Client: A tyrosine sits on a target loop at the edge of a largely hydrophobic site. I want to know how a 70-residue minibinder fits around it. The protein is a DUF4440 domain-containing protein from Dyadobacter.

Target sequence: MKSKINGIPMKKIVLFSFLTFCSFCSYAQASFSRPQDATECSNTFFKAMLDEDTNMLNDILSDDFSIVSFDGQQVDREMLTQGVAQGYITVDSGMISSTRTKNYGDVGVITGTWNVRGKIENNSFQNAVTYTVVSVKKGGSWKISTVQLTPVR

Starting binder: QEEEERMSREEREERLRNAEAIMAAIRRRAEEAKKGGGGGEKAKRPVRLLMFFVMIFYVAAIEELAEEEQ

Modelled complex:
């Protein structure tokens, strides 16, 4: 007997299963956000610091990322993400304000002020810092290449 | 008036103690890293990271300390 599935040929069953699988793949694909603009990428950095979300940091930081302080010290991607994961720095609350973006196609330069409260090894701080973030679009997605932080005195 | 001034002084003293505490903790970590011998780069990473954030987030408290001592 060539087929026992009366009224439903095997090709239609396979096609239906394929269409259902493609819909599931599209749904899984849709959970990945479309490329954000440079400003949204910058905002995501501060959200990741607030949430202590190292997966989000790894997602948005370029491989050659660095964060730079006003005194010339630098911390690379691995050191920053490990410092957040291990709790050397925690952000308890924070707000960014006065954000300005300069767009140059696949590069954005975002400046603003971060009012932040947190702890460094259980020692509380509350400060305002200005930031400069350089976001770059690579392979259809925005990544952060550099963050510069300068204390507001 | 006197009660408000006392509470403000206590808050300031706490901020100063916190700044002194984190600087002392970092100094101790730096000394331990030197005694670790061949620990090298990995033993010094926490010190570098902590100093990076302290210089950014504690500079205002440190400057207030220096101003009050003048």
């Amino acid at each position: 007997m060539k087929s026992k599935i009366n009224g439903i040929p095997m090709k239609k069953i396979v096609l239906f299963s394929f269409l259902t699988f493609c819909s599931f793949c599209s749904y899984a694909q849709a959970s990945f956000s479309r490329p954000q603009d440079a400003t949204e990428c910058s905002n995501t950095f501060f959200k990741a610091m607030l949430d202590e979300d190292t997966n989000m940091l790894n997602d948005i930081l370029s491989d050659d990322f660095s964060i730079v302080s006003f005194d010339g010290q630098q911390v690379d991607r691995e050191m920053l993400t490990q410092g957040v994961a291990q709790g050397y720095i925690t952000v308890d609350s924070g707000m960014i304000s006065s954000t300005r973006t300069k767009n140059y196609g696949d590069v954005g330069v975002i400046t603003g002020t971060w009012n932040v409260r947190g702890k460094i090894e259980n020692n509380s701080f509350q400060n305002a810092v200005t930031y400069t973030v350089v976001s770059v679009k690579k392979g259809g997605s925005w990544k952060i290449s550099t963050v510069q932080l300068t204390p507001v005195r | 008036q006197e009660e408000e001034e006392r509470m403000s002084r206590e808050e300031r003293e706490e901020r100063l103690r916190n700044a002194e505490a984190i600087m002392a903790a970092i100094r101790r970590r730096a000394e331990e890293a030197k005694k670790g011998g061949g620990g090298g780069e990995k033993a010094k990473r926490p010190v570098r990271l902590l100093m990076f954030f302290v210089m950014i987030f504690y500079v205002a408290a440190i400057e207030e300390l220096a101003e009050e001592e003048q």

Consultant: That is the target's Tyr88. The binder's second helix runs from there across the target's strands toward Phe125 and Pro151, while its first helix lies by the loop carrying Glu121. Every structure and binding outcome here is computed, and none is measured. Each variant is compared with the reference, meaning the best design so far.

Client: Should I expect Arg48Tyr in the binder to leave binding intact, or change it?

Consultant: Change it, much for the worse, by prediction. Arg48 hydrogen-bonds to the backbone of target Gln74 and rests against Met79. With tyrosine, no reliable complex emerges. A rigid ring probably cannot reproduce arginine's flexible reach to that backbone.

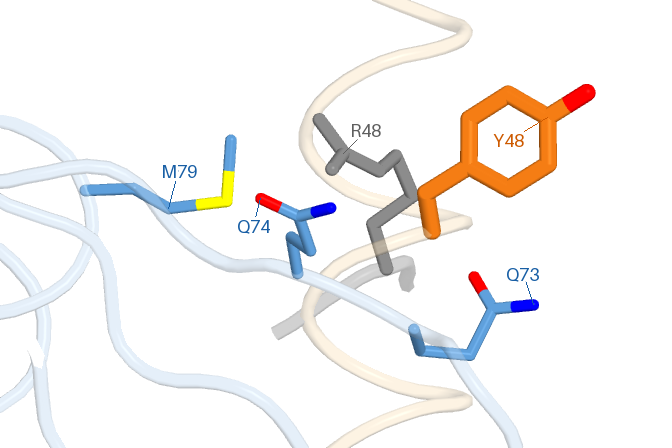
Arg48Tyr overlaid on the earlier pose near target Gln73, Gln74 and Met79, with the old side chain gray, the new one orange and target residues blue. The close-ups each come from a single predicted structure, whose polar contacts are dashed; the text follows the consensus of the predictions, so the two can differ.

Client: Where does the variant with Val54Tyr and Val59Ala stand relative to the reference?

Consultant: Level with it in predicted binding, so the starting design stays. Val54 lies against target Ile120, which tyrosine only grazes, while alanine at 59 keeps valine's contact with target Pro151. Both positions seem tolerant, though opposing effects could cancel.

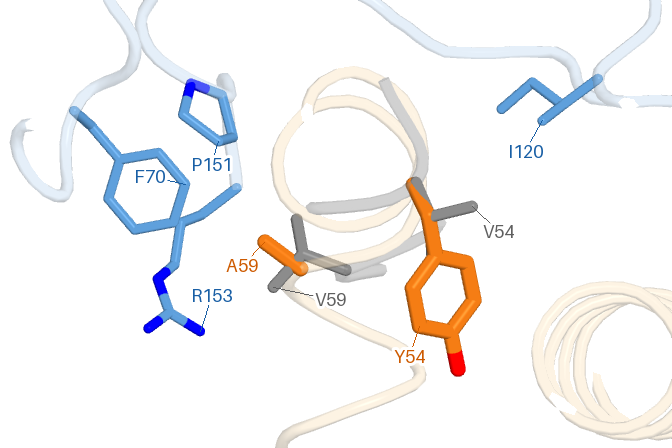
Val54Tyr and Val59Ala with target Phe70, Ile120, Pro151 and Arg153.

Client: Does Leu49Phe with Met55Arg reduce binding?

Consultant: No, it increases predicted binding, and this becomes the reference. Leu49 touches target Val75, Met79, Gly83 and Tyr88. Phenylalanine gives up Val75 but reaches Leu80 and Ile89, plausibly filling that hydrophobic hollow better. Met55 rests on target Phe70, whereas arginine only brushes Phe70 and Asp71. The ring is the tempting explanation, but the replacements arrive together, so neither gets sole credit.

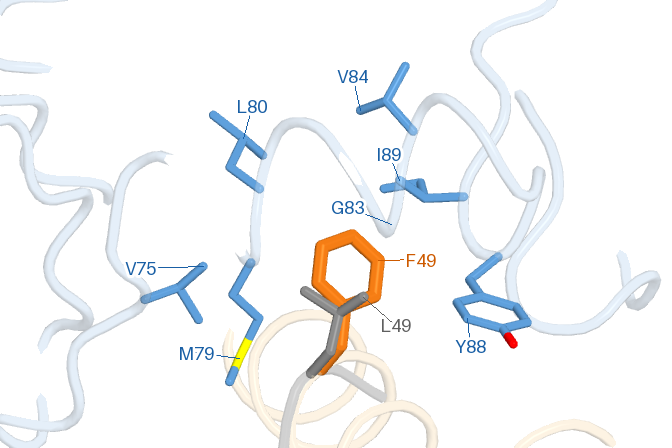
Leu49Phe among target Val75, Met79, Leu80, Gly83, Tyr88 and Ile89.

Client: Is Arg55Leu likely to hurt the interaction?

Consultant: Yes, the prediction is that it hurts. Both side chains make only glancing contact with target Phe70 and Asp71, and binder Phe57 loses its contact with target Ile120. The local contacts explain little. Perhaps a positive charge suits the neighborhood of Asp71, although no salt bridge appears.

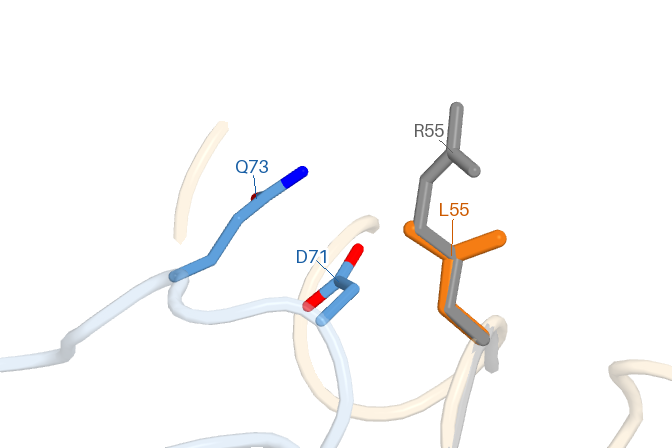
Arg55Leu near target Asp71 and Gln73.

Client: Should I expect Leu50Lys to change binding?

Consultant: Yes, for the better in the model, and it is carried forward. Lysine keeps leucine's contacts with target Tyr88, Ile120 and Glu121 and adds a salt bridge to Glu121. Its carbon chain can stand in for leucine while its charged tip meets the acid, which probably explains the gain despite some contacts being lost elsewhere.

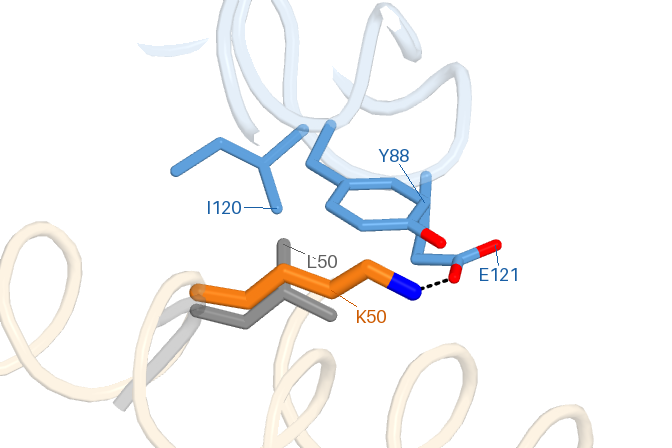
Leu50Lys with target Tyr88, Ile120 and Glu121.

Client: Where does the Arg55Val and Ile56Phe variant stand?

Consultant: Far behind the reference, as computed, with no dependable binding pose. Arg55 is peripheral, but Ile56 nestles against target Ser69, Phe70 and Leu149. A ring may crowd that spot, and valine is a poor helix former. Either could be responsible.

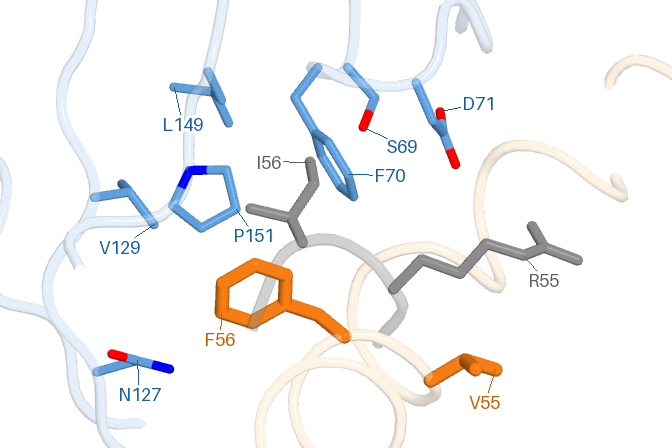
Arg55Val and Ile56Phe overlaid on the earlier pose near target Ser69, Phe70, Asp71 and Leu149.

Client: Does Ile56Phe reduce binding when paired with Phe57Tyr?

Consultant: Yes, predicted binding drops sharply, and the model again cannot place the binder with confidence. In the reference, Phe57 lies against target Val116, Phe125, Asn127 and Val129, and its backbone hydrogen-bonds to Asn127. Tyrosine could push a hydroxyl into mostly nonpolar surroundings. Ile56Phe is also a suspect, being shared with the previous variant, but it is not isolated.

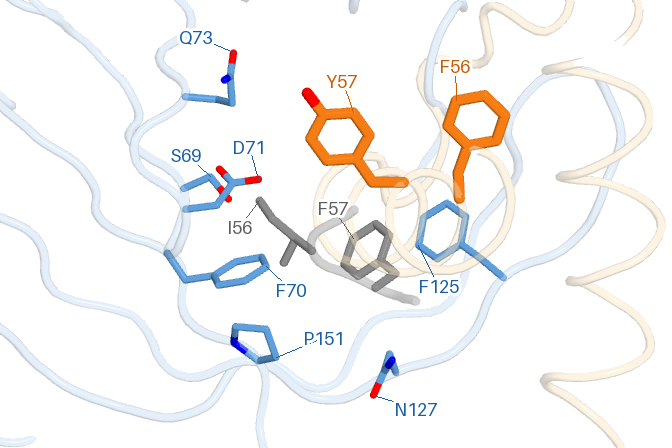
Ile56Phe and Phe57Tyr overlaid on the earlier pose near target Ser69, Phe70, Phe125 and Asn127.

Client: Could you tell me whether Arg45Phe is likely to hurt the interaction?

Consultant: Yes, it is predicted to hurt badly. Arg45 leans on target Met79 and hydrogen-bonds to Gln82. Phenylalanine touches Met79, Gln82 and Tyr88 but cannot make that bond. It also removes a positive charge near target Glu78, arginine's salt-bridge partner in the starting design. I infer that polar pairing matters more at this edge than extra packing.

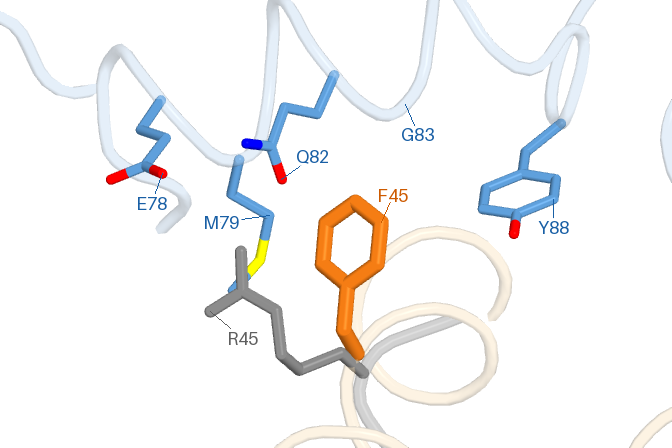
Arg45Phe with target Glu78, Met79, Gln82 and Tyr88.

Client: Should I expect Arg45Trp with Lys50Asn to leave binding intact?

Consultant: No, expect a change for the worse. Tryptophan spreads over target Met79, Gln82, Gly83 and Tyr88, without arginine's hydrogen bond. The shorter Asn50 trades the salt bridge to target Glu121 for a hydrogen bond and no longer reaches Tyr88. Both replacements remove a positive charge, and their effects cannot be separated.

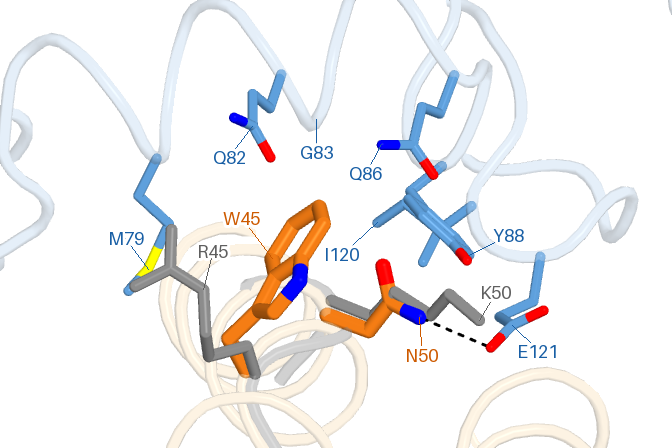
Arg45Trp and Lys50Asn with target Met79, Gln82, Tyr88, Ile120 and Glu121.

Client: Where does Ile56Arg with Phe57Tyr stand against the reference?

Consultant: Far behind in the predictions, with no trustworthy docked arrangement. Arginine would bring a charge to where isoleucine meets target Phe70 and Leu149, and tyrosine again adds a hydroxyl to the neighboring hydrophobic patch. Burying polar groups is a plausible cost, though I cannot assign it to either one.

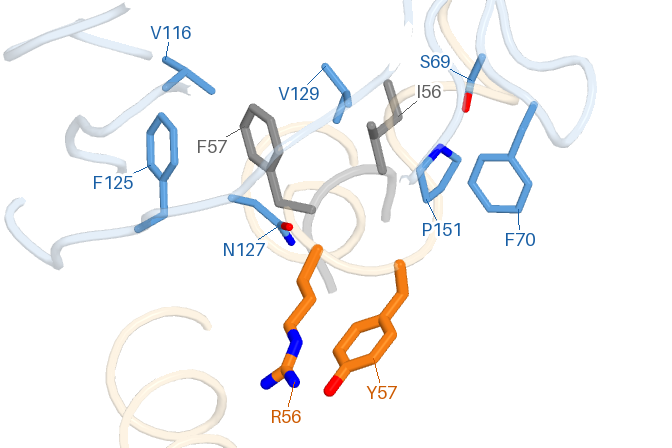
Ile56Arg and Phe57Tyr overlaid on the earlier pose near target Phe70, Val116, Phe125 and Val129.

Client: Does Ile26Met with Phe53Tyr reduce binding?

Consultant: Yes, greatly, according to the model, which finds no convincing pose. Ile26, on the binder's first helix, touches target Ile120, and Phe53 touches target Ile89. An unpaired hydroxyl in the greasy area around 53 might be costly, but methionine at 26 could contribute too.

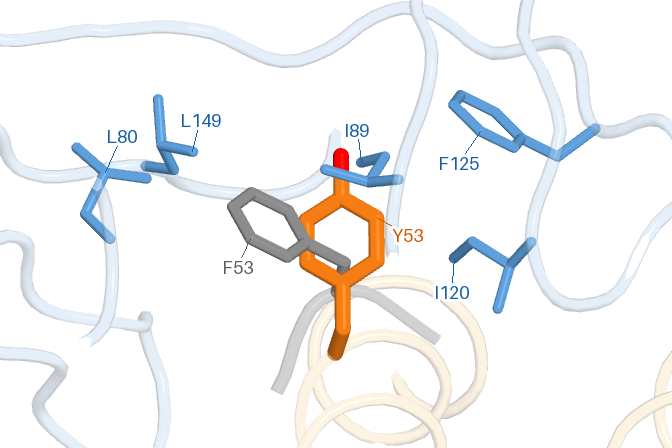
Phe53Tyr overlaid on the earlier pose near target Leu80, Ile89, Ile120 and Leu149.

Client: Is Asn18Gln with Phe57Met likely to hurt the interaction?

Consultant: No, it is predicted to help, and both pass into the new reference. Asn18 has no steady target contact, and glutamine just skims target Ser124 and Gln126. Met57 keeps phenylalanine's partners and the backbone bond to target Asn127. Binder Ile56 gains its own backbone bond to Asn127 and a contact with Val129, while binder Ile22 reaches target Phe125. Flexible methionine may let the helix settle more closely, although Gln18 could share the credit.

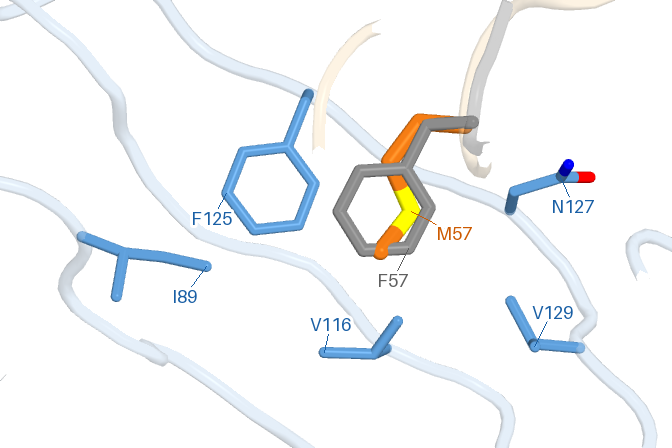
Phe57Met with target Ile89, Val116, Phe125, Asn127 and Val129.

Client: Should I expect Glu2Asn to leave binding intact, or change it?

Consultant: Leave it intact, by prediction, so the reference stays. Neither residue makes steady contact with the target from this end of the first helix.

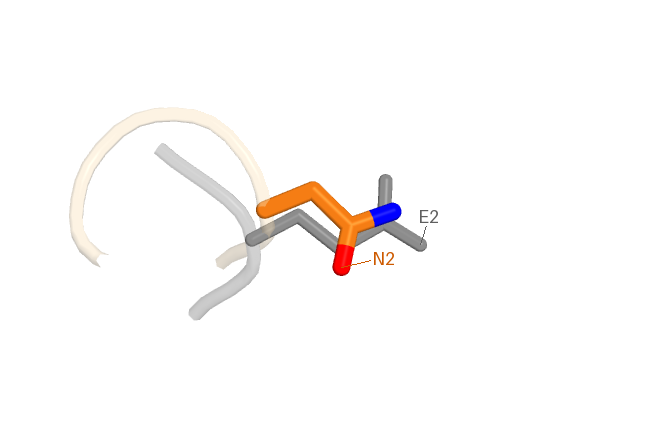
Glu2Asn, with no target residue close enough to be drawn.

Client: Where does the Ile26Leu and Tyr58Phe variant stand?

Consultant: Behind the reference in modelled binding. Phe58 still lies against target Phe125, but tyrosine's hydrogen bond to the Gln126 backbone is gone. Position 26 shifts from target Ile120 to Glu121. Binder Ile22 also loses target Ile120 and Phe125, and binder Arg15 loses its bond to the Gln126 backbone. The missing hydroxyl, a displaced first helix, or both could be the cause.

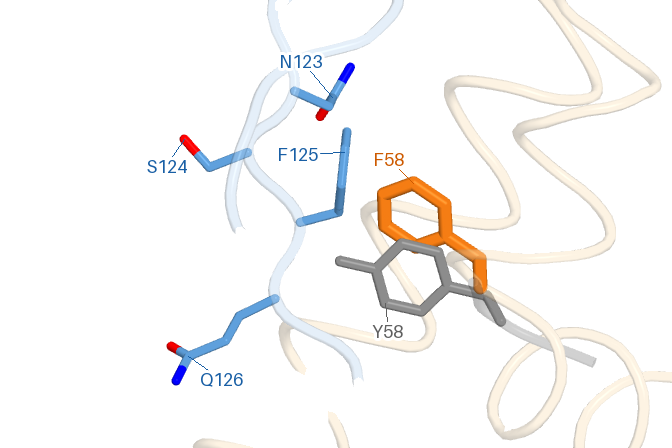
Tyr58Phe beside target Asn123, Ser124, Phe125 and Gln126.

Client: Does Phe53Trp reduce binding?

Consultant: No, predicted binding holds, and the reference keeps phenylalanine. Tryptophan retains target Ile89 and reaches the target's Met49, Ile67, Trp114 and Leu149, while binder Glu63 loses its salt bridge to target Arg153. There seems to be room here, so bulk alone is unlikely to explain the earlier result with Tyr53. Filling that room brings no net gain.

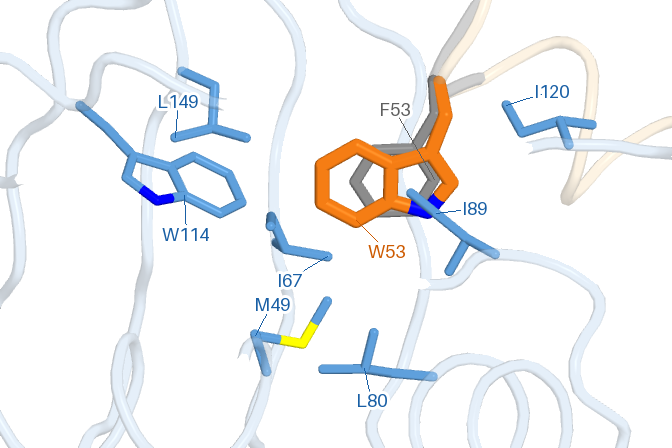
Phe53Trp among target Met49, Ile67, Ile89, Trp114 and Leu149.

Client: Could you tell me whether Ile22Thr with Ala25Arg is likely to hurt?

Consultant: Yes, the computed loss is large. Ile22 packs against target Ile120, Asn123 and Phe125. Threonine keeps Ile120, touches Glu121 and hydrogen-bonds to Asn123, but loses Phe125. Arg25 adds a salt bridge to target Glu121, which alanine merely touches. Meanwhile binder Ile26 leaves target Ile120, and binder Arg15 loses its backbone partner. Binder Arg29 and Lys50 already pair with Glu121 in the reference, so another charge may offer little to offset the lost hydrophobic packing.

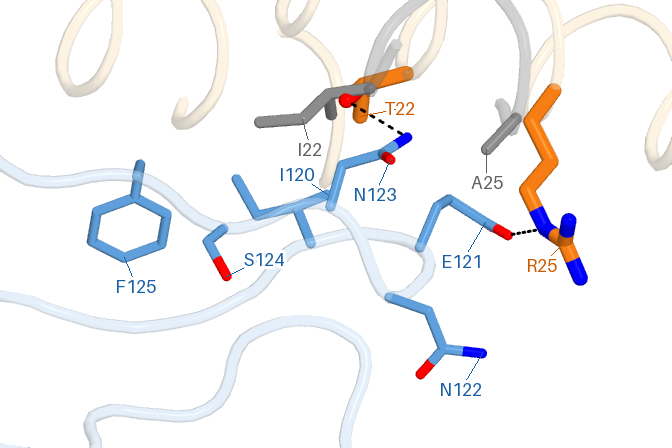
Ile22Thr and Ala25Arg with target Ile120, Glu121, Asn123 and Phe125.

Client: Should I expect Glu3Met to change binding?

Consultant: No, the model leaves it about the same, and the replacement is not kept. Neither side chain steadily touches the target. Binder Val59 loses a contact with target Arg153, at no evident cost.

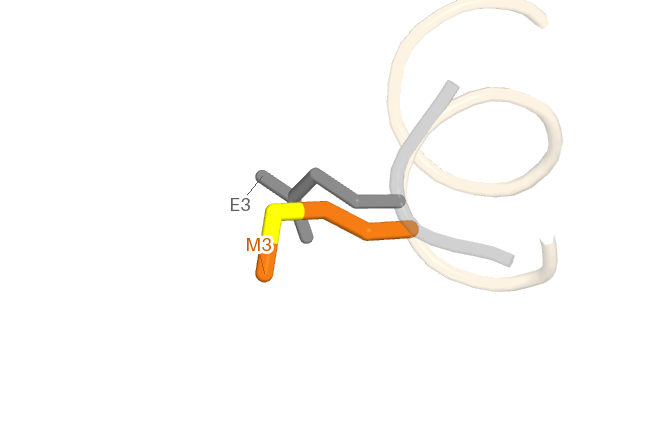
Glu3Met, with no target residue near enough to appear.

Client: Which design is best overall?

Consultant: The one carrying Asn18Gln, Leu49Phe, Leu50Lys, Met55Arg and Phe57Met. Its predicted binding is far better than the starting design's, and its interface is modelled with confidence.

Final binder: QEEEERMSREEREERLRQAEAIMAAIRRRAEEAKKGGGGGEKAKRPVRFKMFFVRIMYVAAIEELAEEEQ

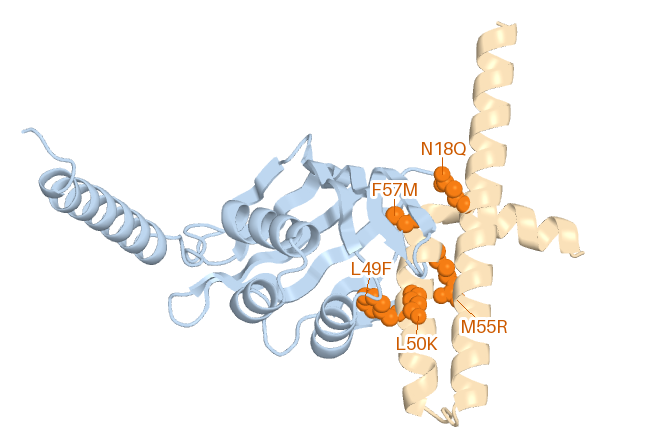
The whole final complex, with the target pale blue, the binder pale orange and side chains that differ from the start as orange spheres.

Client: What does this target want from a binder?

Consultant: The predictions favor a hydrophobic face on the second helix. Binder Phe49 fills the hollow by target Leu80 and Tyr88, and the unvaried Phe52 covers the strands around target Ile67 and Val75. Position 53 accepts phenylalanine or tryptophan, while Ile56 and Met57 fit by target Val129 and offer backbone bonds to Asn127. On the first helix, the favored designs keep Ile22 and Ile26 against target Ile120.

Around that core, they favor long or polar side chains with specific partners: binder Arg45 near target Glu78 and Gln82, Arg48 reaching the target's Gln74 backbone, Lys50 pairing with target Glu121, and Tyr58 bonding to the target's Gln126 backbone. Arginine also fares better than leucine at binder position 55, whereas positions 2, 3, 54 and 59 tolerate the replacements tried.

They disfavor aromatic rings in place of the binder's arginines at 45 and 48. On the less certain evidence of paired replacements, they also disfavor tyrosine at 53 or 57, phenylalanine or arginine at 56, and trading the first helix's hydrophobic packing for extra polar contacts.